Mutating a minibinder against asparagine synthase

The target was glutamine-hydrolyzing asparagine synthase, possibly a single domain of it: MCGITGFWNLDGKPVNREELIRFTNQISHRGPDGWDVHIFDSASLGFGHRRLAIIDTTDAGRQPMSYANRYWMVFNGELYNFVELRKELEGLGYQFTTDSDTEVVLASYDKWGEDCQFKFNGMWALVIWDTQEKDCLHHVTASV

The starting binder was a 68-residue miniprotein: RLRRVRLREFPNGSAALRVEGDNGLFIAVNRLMPAYAEEARRQKATVEEQIRDGRSPRLLFAVDDPPQ

Backbone model:
Amino acid sequence: MCGITGFWNLDGKPVNREELIRFTNQISHRGPDGWDVHIFDSASLGFGHRRLAIIDTTDAGRQPMSYANRYWMVFNGELYNFVELRKELEGLGYQFTTDSDTEVVLASYDKWGEDCQFKFNGMWALVIWDTQEKDCLHHVTASV
Amino acid sequence: RLRRVRLREFPNGSAALRVEGDNGLFIAVNRLMPAYAEEARRQKATVEEQIRDGRSPRLLFAVDDPPQ
Repeated sequence: MCGITGFWNLDGKPVNREELIRFTNQISHRGPDGWDVHIFDSASLGFGHRRLAIIDTTDAGRQPMSYANRYWMVFNGELYNFVELRKELEGLGYQFTTDSDTEVVLASYDKWGEDCQFKFNGMWALVIWDTQEKDCLHHVTASV
Repeated sequence: RLRRVRLREFPNGSAALRVEGDNGLFIAVNRLMPAYAEEARRQKATVEEQIRDGRSPRLLFAVDDPPQ
């Protein structure tokens, strides 16, 4: 059993680590499980991730996952077609350092934005933090 | 600057949640995880209420495993 949690303080205040841990515990189940929290102070954002203690996470599959020194993600799900998507992305010039479907999700988001989900076959709940969101996209939206 | 939350739902049954002003947070869930889509709707409404009330708005999310 896996789960994701998070806070984003939209007024810019730091995320409180103990509060995030308590919030993550509200989705806990009986018996031991593994969980972590990560706080992104520059974004006033915190992620929580949990799994059964028996389910191993190698360094290659560790979440949150960063990509291209720009994106961070927590992901609960499985992409059934990730091998096919990786091949498509490699043909478009992407390079991968892991065998995980999680990295493929991030590369897909970089390439296709929100529409990446129309490429996915599987189940997913994901949260992506883009550390380099540009003001020009924000300005165009605000000018409508 | 803008603090509003935008919810987009797609024909394939997935949903995405953004903060207006493109603060870079993207939350997506497909129809096999419907409790998360409902949570995203609830959080959007909660943030909007907090802003109207002059409170410090906070986006919260929680997703457990898919239904058994």

At the site, two binder strands paired with target strands through backbone hydrogen bonds. Binder residues 24 to 30 ran alongside target Trp124 to Asp130, and binder residues 58 to 63 alongside target Ile4 to Trp8. Their side chains met a largely hydrophobic surface bordered by acidic residues. Every structure and change in binding described here was computed, not measured. Each round mutated the working design, meaning the best binder so far, and was judged against it.

Round 1 combined F26Y and L59R. Phe26 had rested against target Tyr109, Glu114, Leu126 and Ile128, and Leu59 against target Trp8. Introducing the pair was predicted to lower binding, and it was dropped. The variant could not be placed reliably on the target. A charge beside Trp8 may have been costly, but the two mutations could not be judged separately.

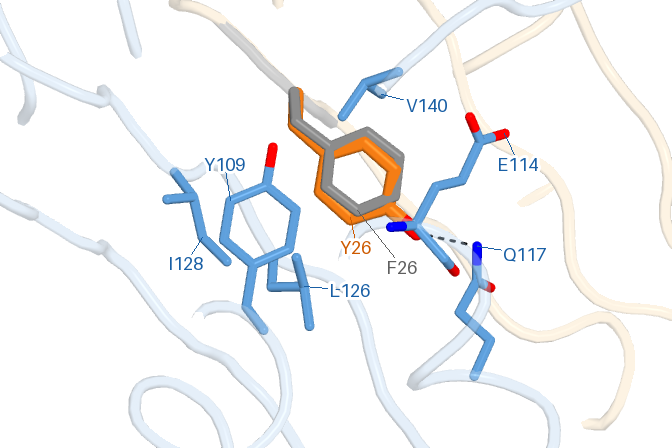
F26Y near target Tyr109, Glu114 and Gln117, with the old side chain gray, the new one orange and target residues blue. In every panel, a dashed line is a polar contact in that particular model; the text counts only contacts that most of the models share.

Round 2 tried L59E and V63N. Leu59 had covered target Trp8, while Val63, farther along the strand, touched target Ile4 and Ala125. The short version of the prediction: much worse binding. No dependable complex emerged. Both mutations put polar groups against nonpolar surfaces, where they would probably lose water without finding new partners.

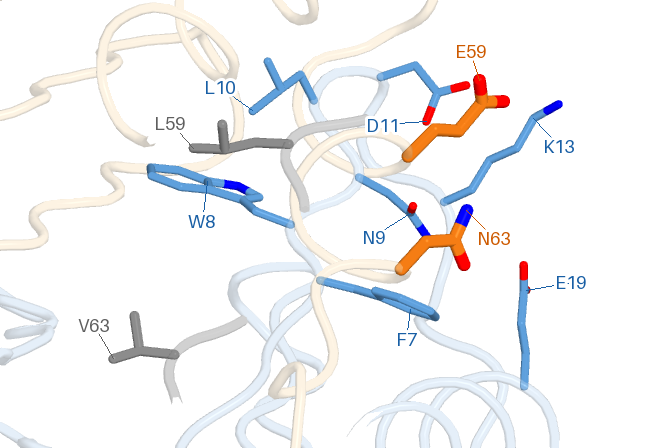
V63N and L59E laid onto the working design's pose, with target Phe7, Trp8 and Leu10.

Round 3 made V5K, F10I, F26L and F61V. Val5 had grazed target Leu10. Phe10 lay on target Phe118, Phe26 on the patch around target Tyr109, and Phe61 on target Thr5, Gly6, Phe47 and Val127. Compared with the working design, the variant was predicted to bind far more weakly. Its contacts were uncertain, but replacing three rings with smaller side chains plausibly left gaps in the packing.

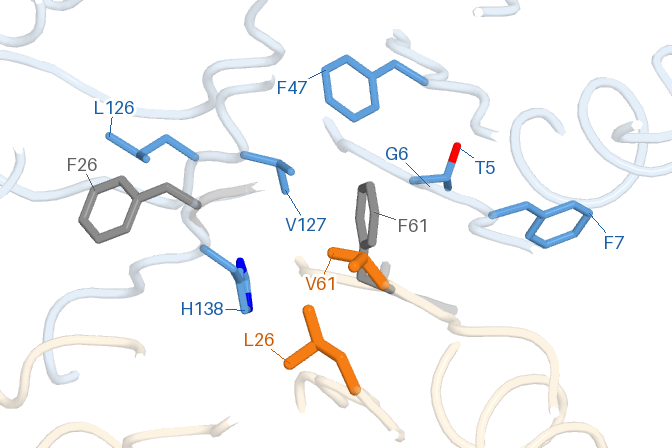
F61V and F26L, with target Thr5, Gly6, Phe47 and Val127.

Round 4 paired G24M with L59D. Gly24 had formed a backbone hydrogen bond with target Asp130, and Leu59 had met target Trp8 through both backbone and packing. With these mutations, modelled binding was badly compromised, and the binder's position was unresolved. Aspartate is short, charged and poorly suited to strands, so it may have disturbed both roles of Leu59.

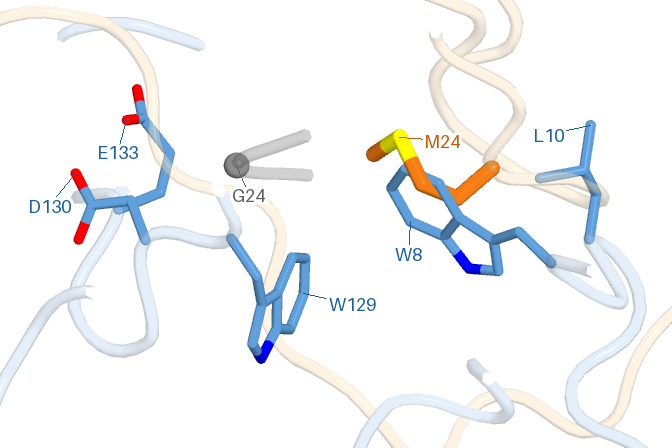
G24M laid onto the working design's pose, near target Trp129, Asp130 and Glu133.

Round 5 brought F26N, S56V, L60Y and V63S. Phe26 had occupied the target's Tyr109 patch, and Ser56 had hydrogen-bonded to target Asp11. Leu60 touched target Phe7 and Phe23, and Val63 target Ile4 and Ala125. Introducing all four was predicted to reduce binding. Without a trustworthy structure, lost hydrophobic packing at positions 26 and 63 was only a possible explanation.

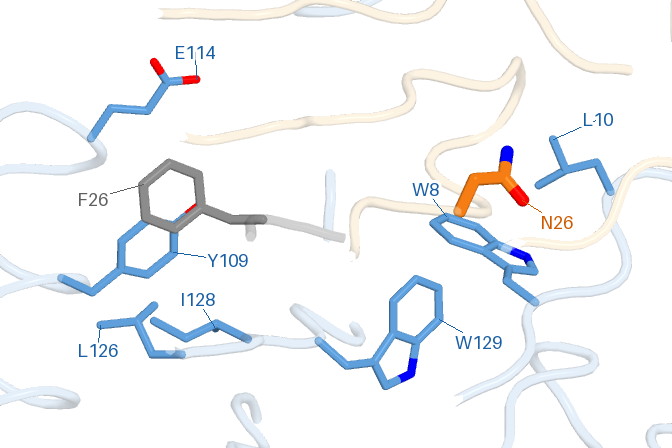
F26N laid onto the working design's pose, near target Tyr109, Leu126 and Ile128.

Round 6 tested I27L, R58L, L59D and L60M. Ile27 had contacted target Val127, while Arg58 reached target Phe7 and Asn9 and formed a salt bridge with Glu19. Leu59 and Leu60 lay against target Trp8, Phe7 and Phe23. In short, the prediction was much worse binding, with no settled arrangement. The aspartate at 59 was again a suspect, as was the removal of Arg58's polar contacts. The starting sequence remained the working design.

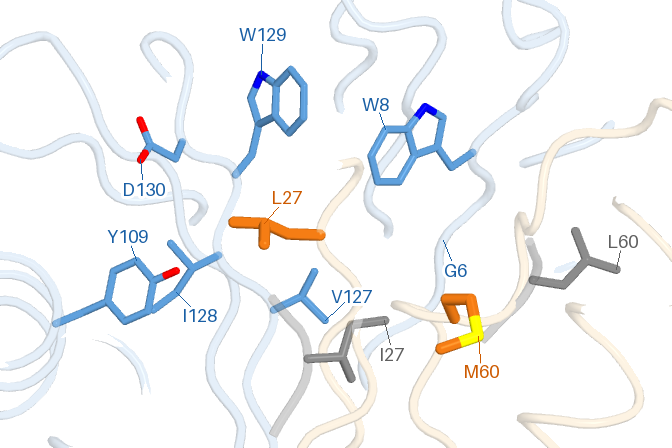
I27L and L60M laid onto the working design's pose, with target Trp8, Val127 and Ile128.

Round 7 introduced G24R and L60R. Gly24 had offered target Asp130 only its backbone, and Leu60 had leaned on target Phe7 and Phe23. Against the working design, this variant was predicted to bind more tightly, and both mutations were carried forward. Arg24 kept the backbone bond and added packing against target Trp129, Asp130 and Glu133. Arg60 retained Phe7 but left Phe23, and binder Arg58 switched its salt bridge from target Glu19 to Asp11. Long, positive side chains may have suited the site's acidic margins, though neither mutation was tested alone.

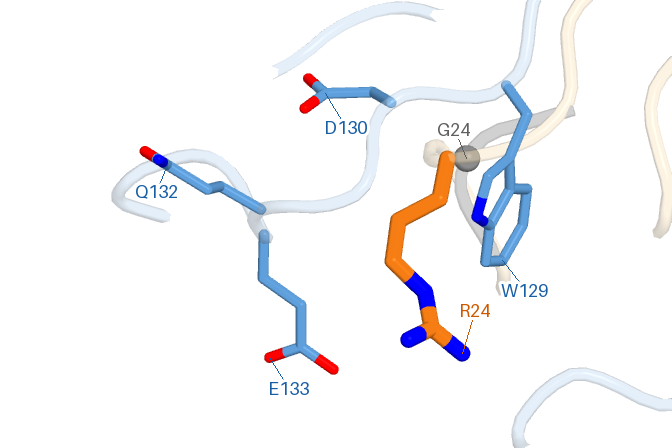
G24R beside target Trp129, Asp130 and Glu133.

Round 8 made V29I and V63A. Val29 had touched target Ala125, and Val63 had shared a backbone bond with target Ile4. With this pair, computed binding was impaired. The binder shifted, leaving Ile29 just brushing target His138, while Ala63 kept its bond and packed against Ile4. Binder Arg18 lost a salt bridge to target Glu114. Resizing the two valines may have changed how the strands sat on the target.

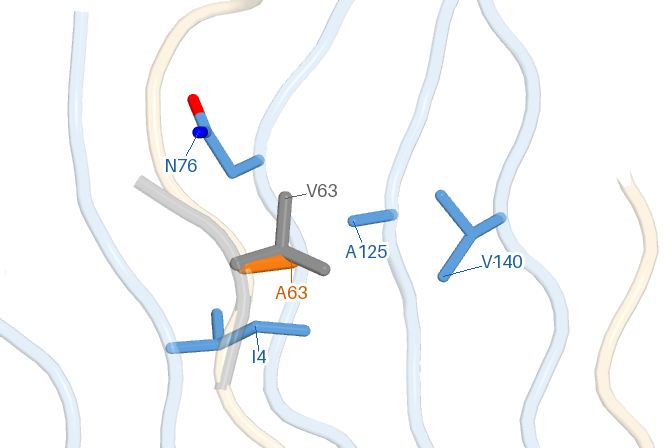
V63A near target Ile4, Asn76 and Ala125.

Round 9 combined F10E and R58Q. Phe10 had lain against target Phe118, and Arg58 had bonded to target Asn9 and Asp11. Introducing the two was predicted to lower binding. Both new side chains made only glancing contact. The loss of an aromatic contact and of Arg58's polar bonds apparently outweighed a new salt bridge from binder Arg8 to target Asp115.

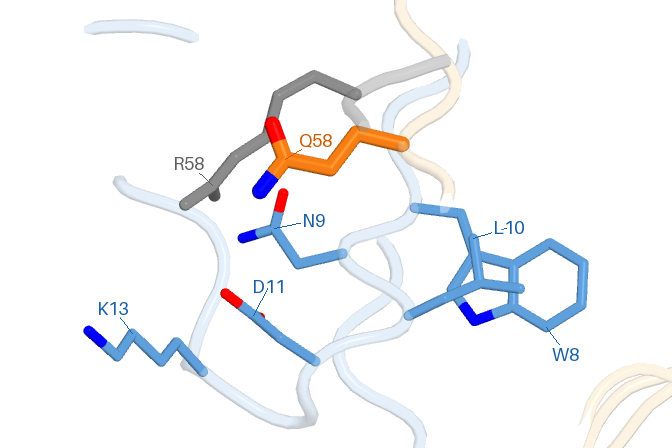
R58Q near target Asn9, Leu10 and Asp11.

Round 10 tried R18L, F26Y, N30K and K44F. Arg18 had formed a salt bridge with target Glu114, part of the patch beneath Phe26. Asn30 had bonded to the backbone of target Gly122 and Trp124, while Lys44, on the helix, had no lasting contact. The prediction, in brief, was better binding, and all four joined the working design.

Tyr26 preserved the ring's packing and added hydrogen bonds to target Gln117 and the Glu114 backbone. Leu18 scarcely reached Glu114, which now paired with binder Arg6. Lys30 held on to target Trp124, and Phe44 made no steady contact. The tyrosine hydroxyl offered an attractive, unproven explanation, which would make L59R the likelier culprit in round 1.

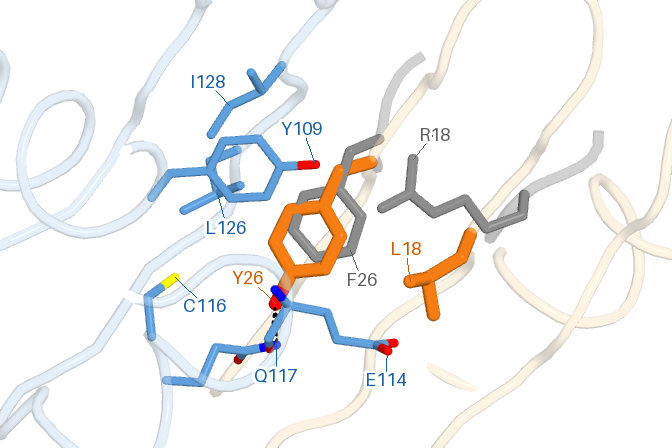
F26Y and R18L with target Tyr109, Glu114 and Gln117.

Round 11 made F10M, L25M, L32N and F61Q. Phe10 had met target Gln117 and Phe118, and Leu25 had nestled among target Trp8, Phe47, Val127 and Trp129. Leu32 touched target Met123, and Phe61 target Thr5, Gly6 and Val127. Relative to the working design, predicted binding was far weaker, and no reliable placement was found. Trading fitted hydrophobic groups for flexible or polar ones probably loosened several contacts at once.

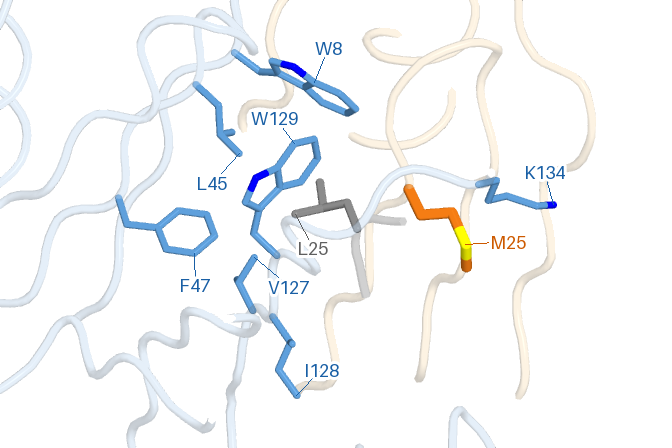
L25M laid onto the working design's pose, among target Trp8, Phe47, Val127 and Trp129.

Round 12 tested R24T, K30V, R31G and R60T. Arg24 had formed a salt bridge with target Asp130, Lys30 had rested on target Trp124, and Arg31 had skimmed that same residue. Arg60 contacted target Phe7 and Asn9. With these changes, binding was expected to be severely compromised. The geometry was uncertain, but removing four positive side chains may have cost both packing and attraction to the target's acidic groups.

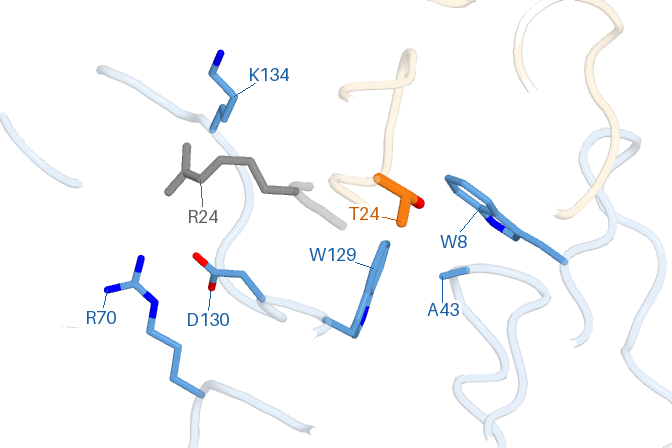
R24T laid onto the working design's pose, near target Arg70, Asp130 and Lys134.

Round 13 paired Y26M with A28I. Tyr26 had filled the target's Tyr109 patch and bonded to its Glu114 and Gln117, while Ala28 sat against target Leu126. Introducing the pair was predicted to lower binding sharply, and it gave no credible complex. Methionine lacks tyrosine's ring and hydroxyl, and isoleucine may have been too bulky where the strands met.

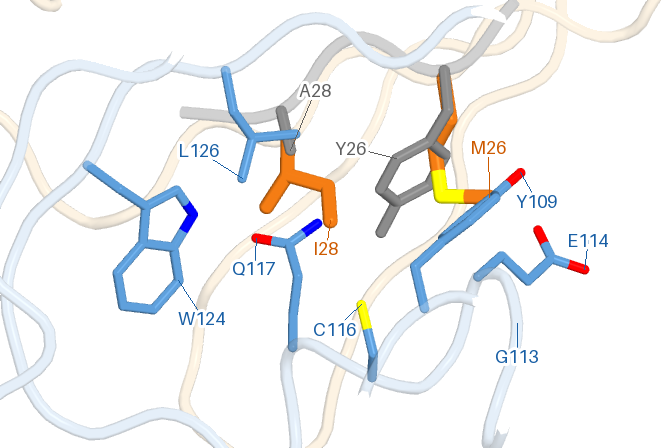
Y26M and A28I laid onto the working design's pose, near target Tyr109, Gln117 and Leu126.

Round 14 combined A16V and R58Q. Ala16 had lightly touched target Gln117, and Arg58 had lain against target Asn9. The short version: much worse predicted binding. The new contacts could not be established, and the modest old ones did not explain so large a loss.

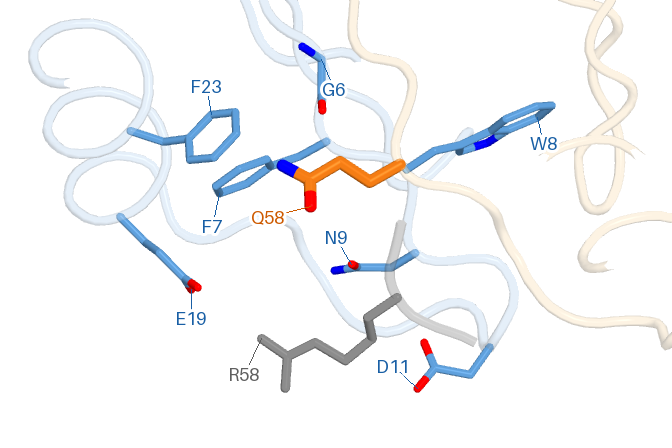
R58Q laid onto the working design's pose, near target Asn9, Asp11 and Glu19.

Round 15 brought G21D, K30N, R31P and R60L. The loop residues Gly21 and Arg31 had been marginal contacts, near target Lys134 and Trp124 respectively. Lys30 paired with target Trp124, and Arg60 engaged target Phe7 and Asn9. Beside the working design, the variant was computed to bind far more weakly, in no well-defined position. Since positions 30 and 60 merely regained their starting residues, loop strain from losing glycine or adding proline may have contributed.

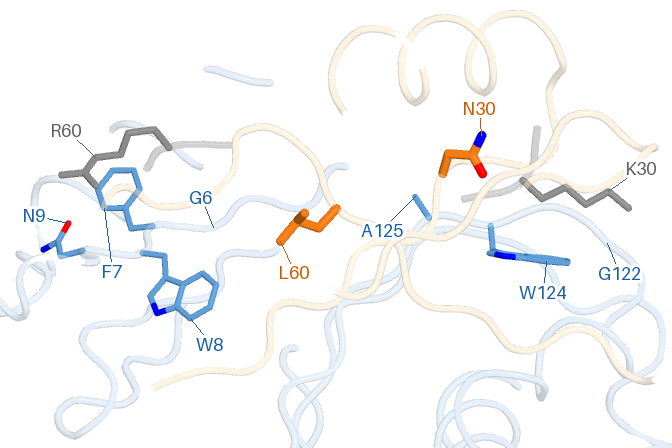
R60L and K30N laid onto the working design's pose, with target Phe7, Asn9 and Trp124.

Round 16 tried N23E, R24K, A28Y and L59N. Asn23 had hydrogen-bonded to the backbone of target Asp130 and Thr131, and Arg24 had paired with Asp130's charge. Ala28 touched target Leu126, and Leu59 target Trp8 and Leu10. With this set, modelled binding was heavily compromised, leaving no reliable contacts to read. Crowding at 28, polarity at 59 and a new negative charge near target Glu133 were all plausible causes.

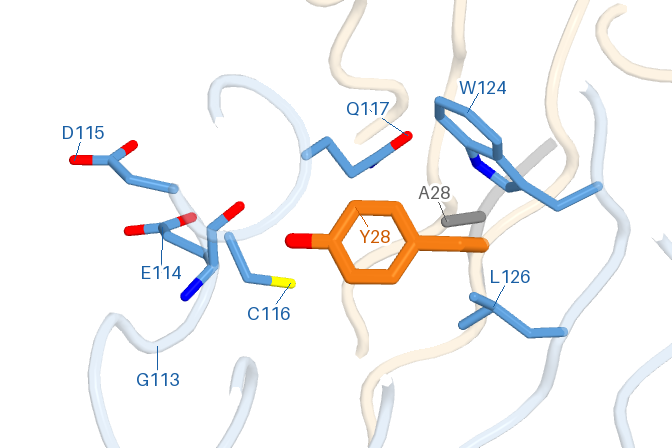
A28Y laid onto the working design's pose, near target Gln117, Trp124 and Leu126.

Round 17 made A15V and V63I. Ala15 had just reached target Gln117, and Val63 had packed against target Ile4 and Ala125. Introducing these was predicted to raise binding, and both were kept. Val15 had no consistent target contact, while Ile63 retained the backbone bond to Ile4 and the packing on Ala125. No new contact explained the gain, although valine's preference for strands or a snugger fit at 63 might have helped.

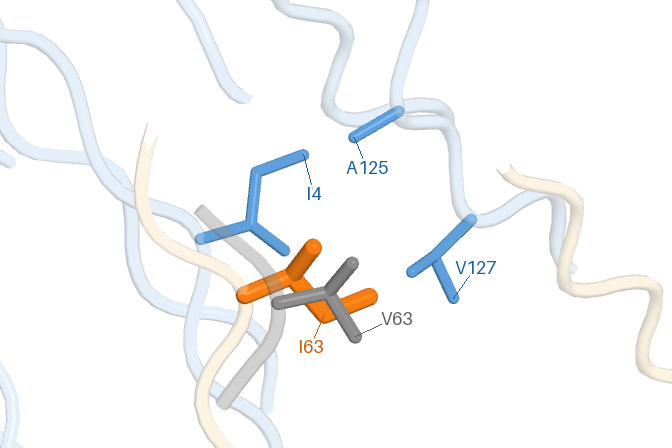
V63I near target Ile4, Ala125 and Val127.

Round 18 tested F10R and R60M. Phe10 had covered target Gln117 and Phe118, and Arg60 had touched target Phe7 while hydrogen-bonding to Asn9. Put briefly, the prediction was worse binding. Arg10 kept only Phe118, and Met60 reached target Phe7 and Phe23 but gave up the hydrogen bond. Binder Arg58 moved from target Asp11 back to Glu19. The added nonpolar contact apparently did not repay the lost ring and polar bond.

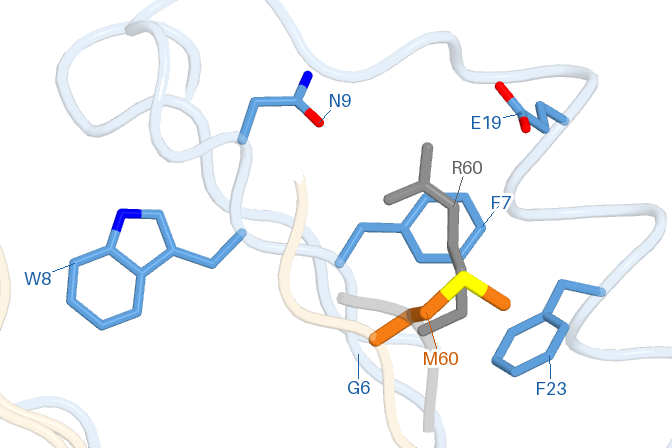
R60M near target Phe7, Asn9 and Phe23.

Round 19 paired L18R with S56P. Leu18 had made only faint contact with target Tyr109 and Glu114, and Ser56 with target Leu10. Versus the working design, the variant was predicted to bind far more weakly and was discarded. Yet Arg18 gained a hydrogen bond to Tyr109 and a salt bridge to Glu114, and Pro56 met target Asp11. Elsewhere, binder Asp22 and Asn23 lost contacts with target Lys134, Trp129 and Asp130. Those losses or strain from proline may have mattered, but the contacts did not account for the size of the drop.

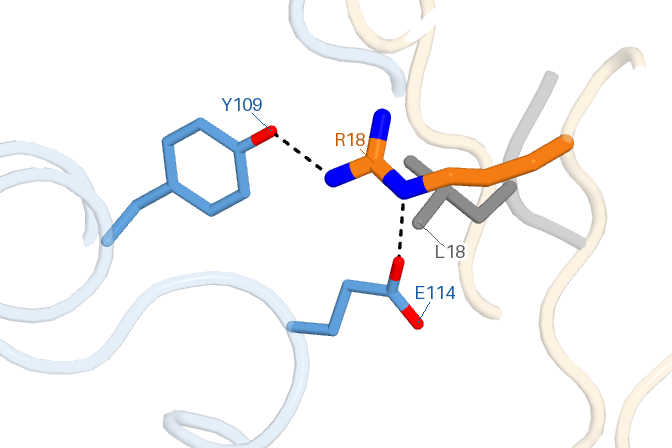
L18R beside target Tyr109 and Glu114.

The best design overall came from round 17 and was predicted to bind far better than the start. It carried A15V, R18L, G24R, F26Y, N30K, K44F, L60R and V63I: RLRRVRLREFPNGSVALLVEGDNRLYIAVKRLMPAYAEEARRQFATVEEQIRDGRSPRLRFAIDDPPQ

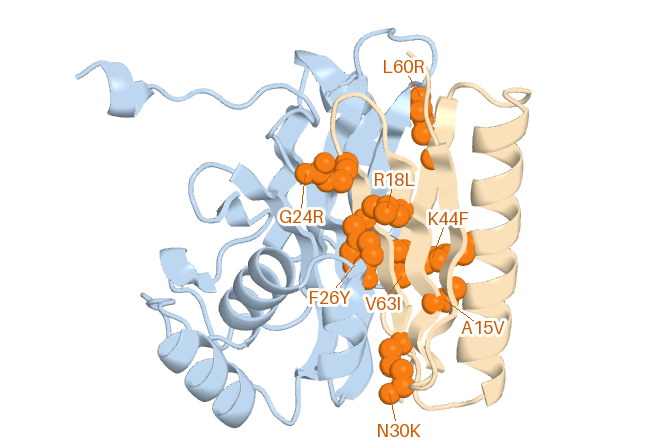
The whole final complex, with the target pale blue, the binder pale orange and side chains that differ from the start as orange spheres.

For this target, the predictions favored a binder that kept both strands paired with the target's backbone and supported them with fitted hydrophobic side chains. These were Leu25 and Leu59 against target Trp8, Phe61 over target Gly6 and Val127, a small Ala28 at target Leu126, and isoleucine or valine at 63 by target Ala125. They also favored Phe10 on target Phe118 and an aromatic ring at 26, where tyrosine could add hydrogen bonds. At the margins, arginines at 24, 58 and 60 suited target Asp130, Asp11 and Asn9, respectively.

The predictions disfavored variants with polar or charged residues at 59, small or polar ones at 63, bulk at 28, no ring at 10, 26 or 61, or proline at 31 or 56. Because every round changed several residues, these preferences remained inferences from combinations of mutations.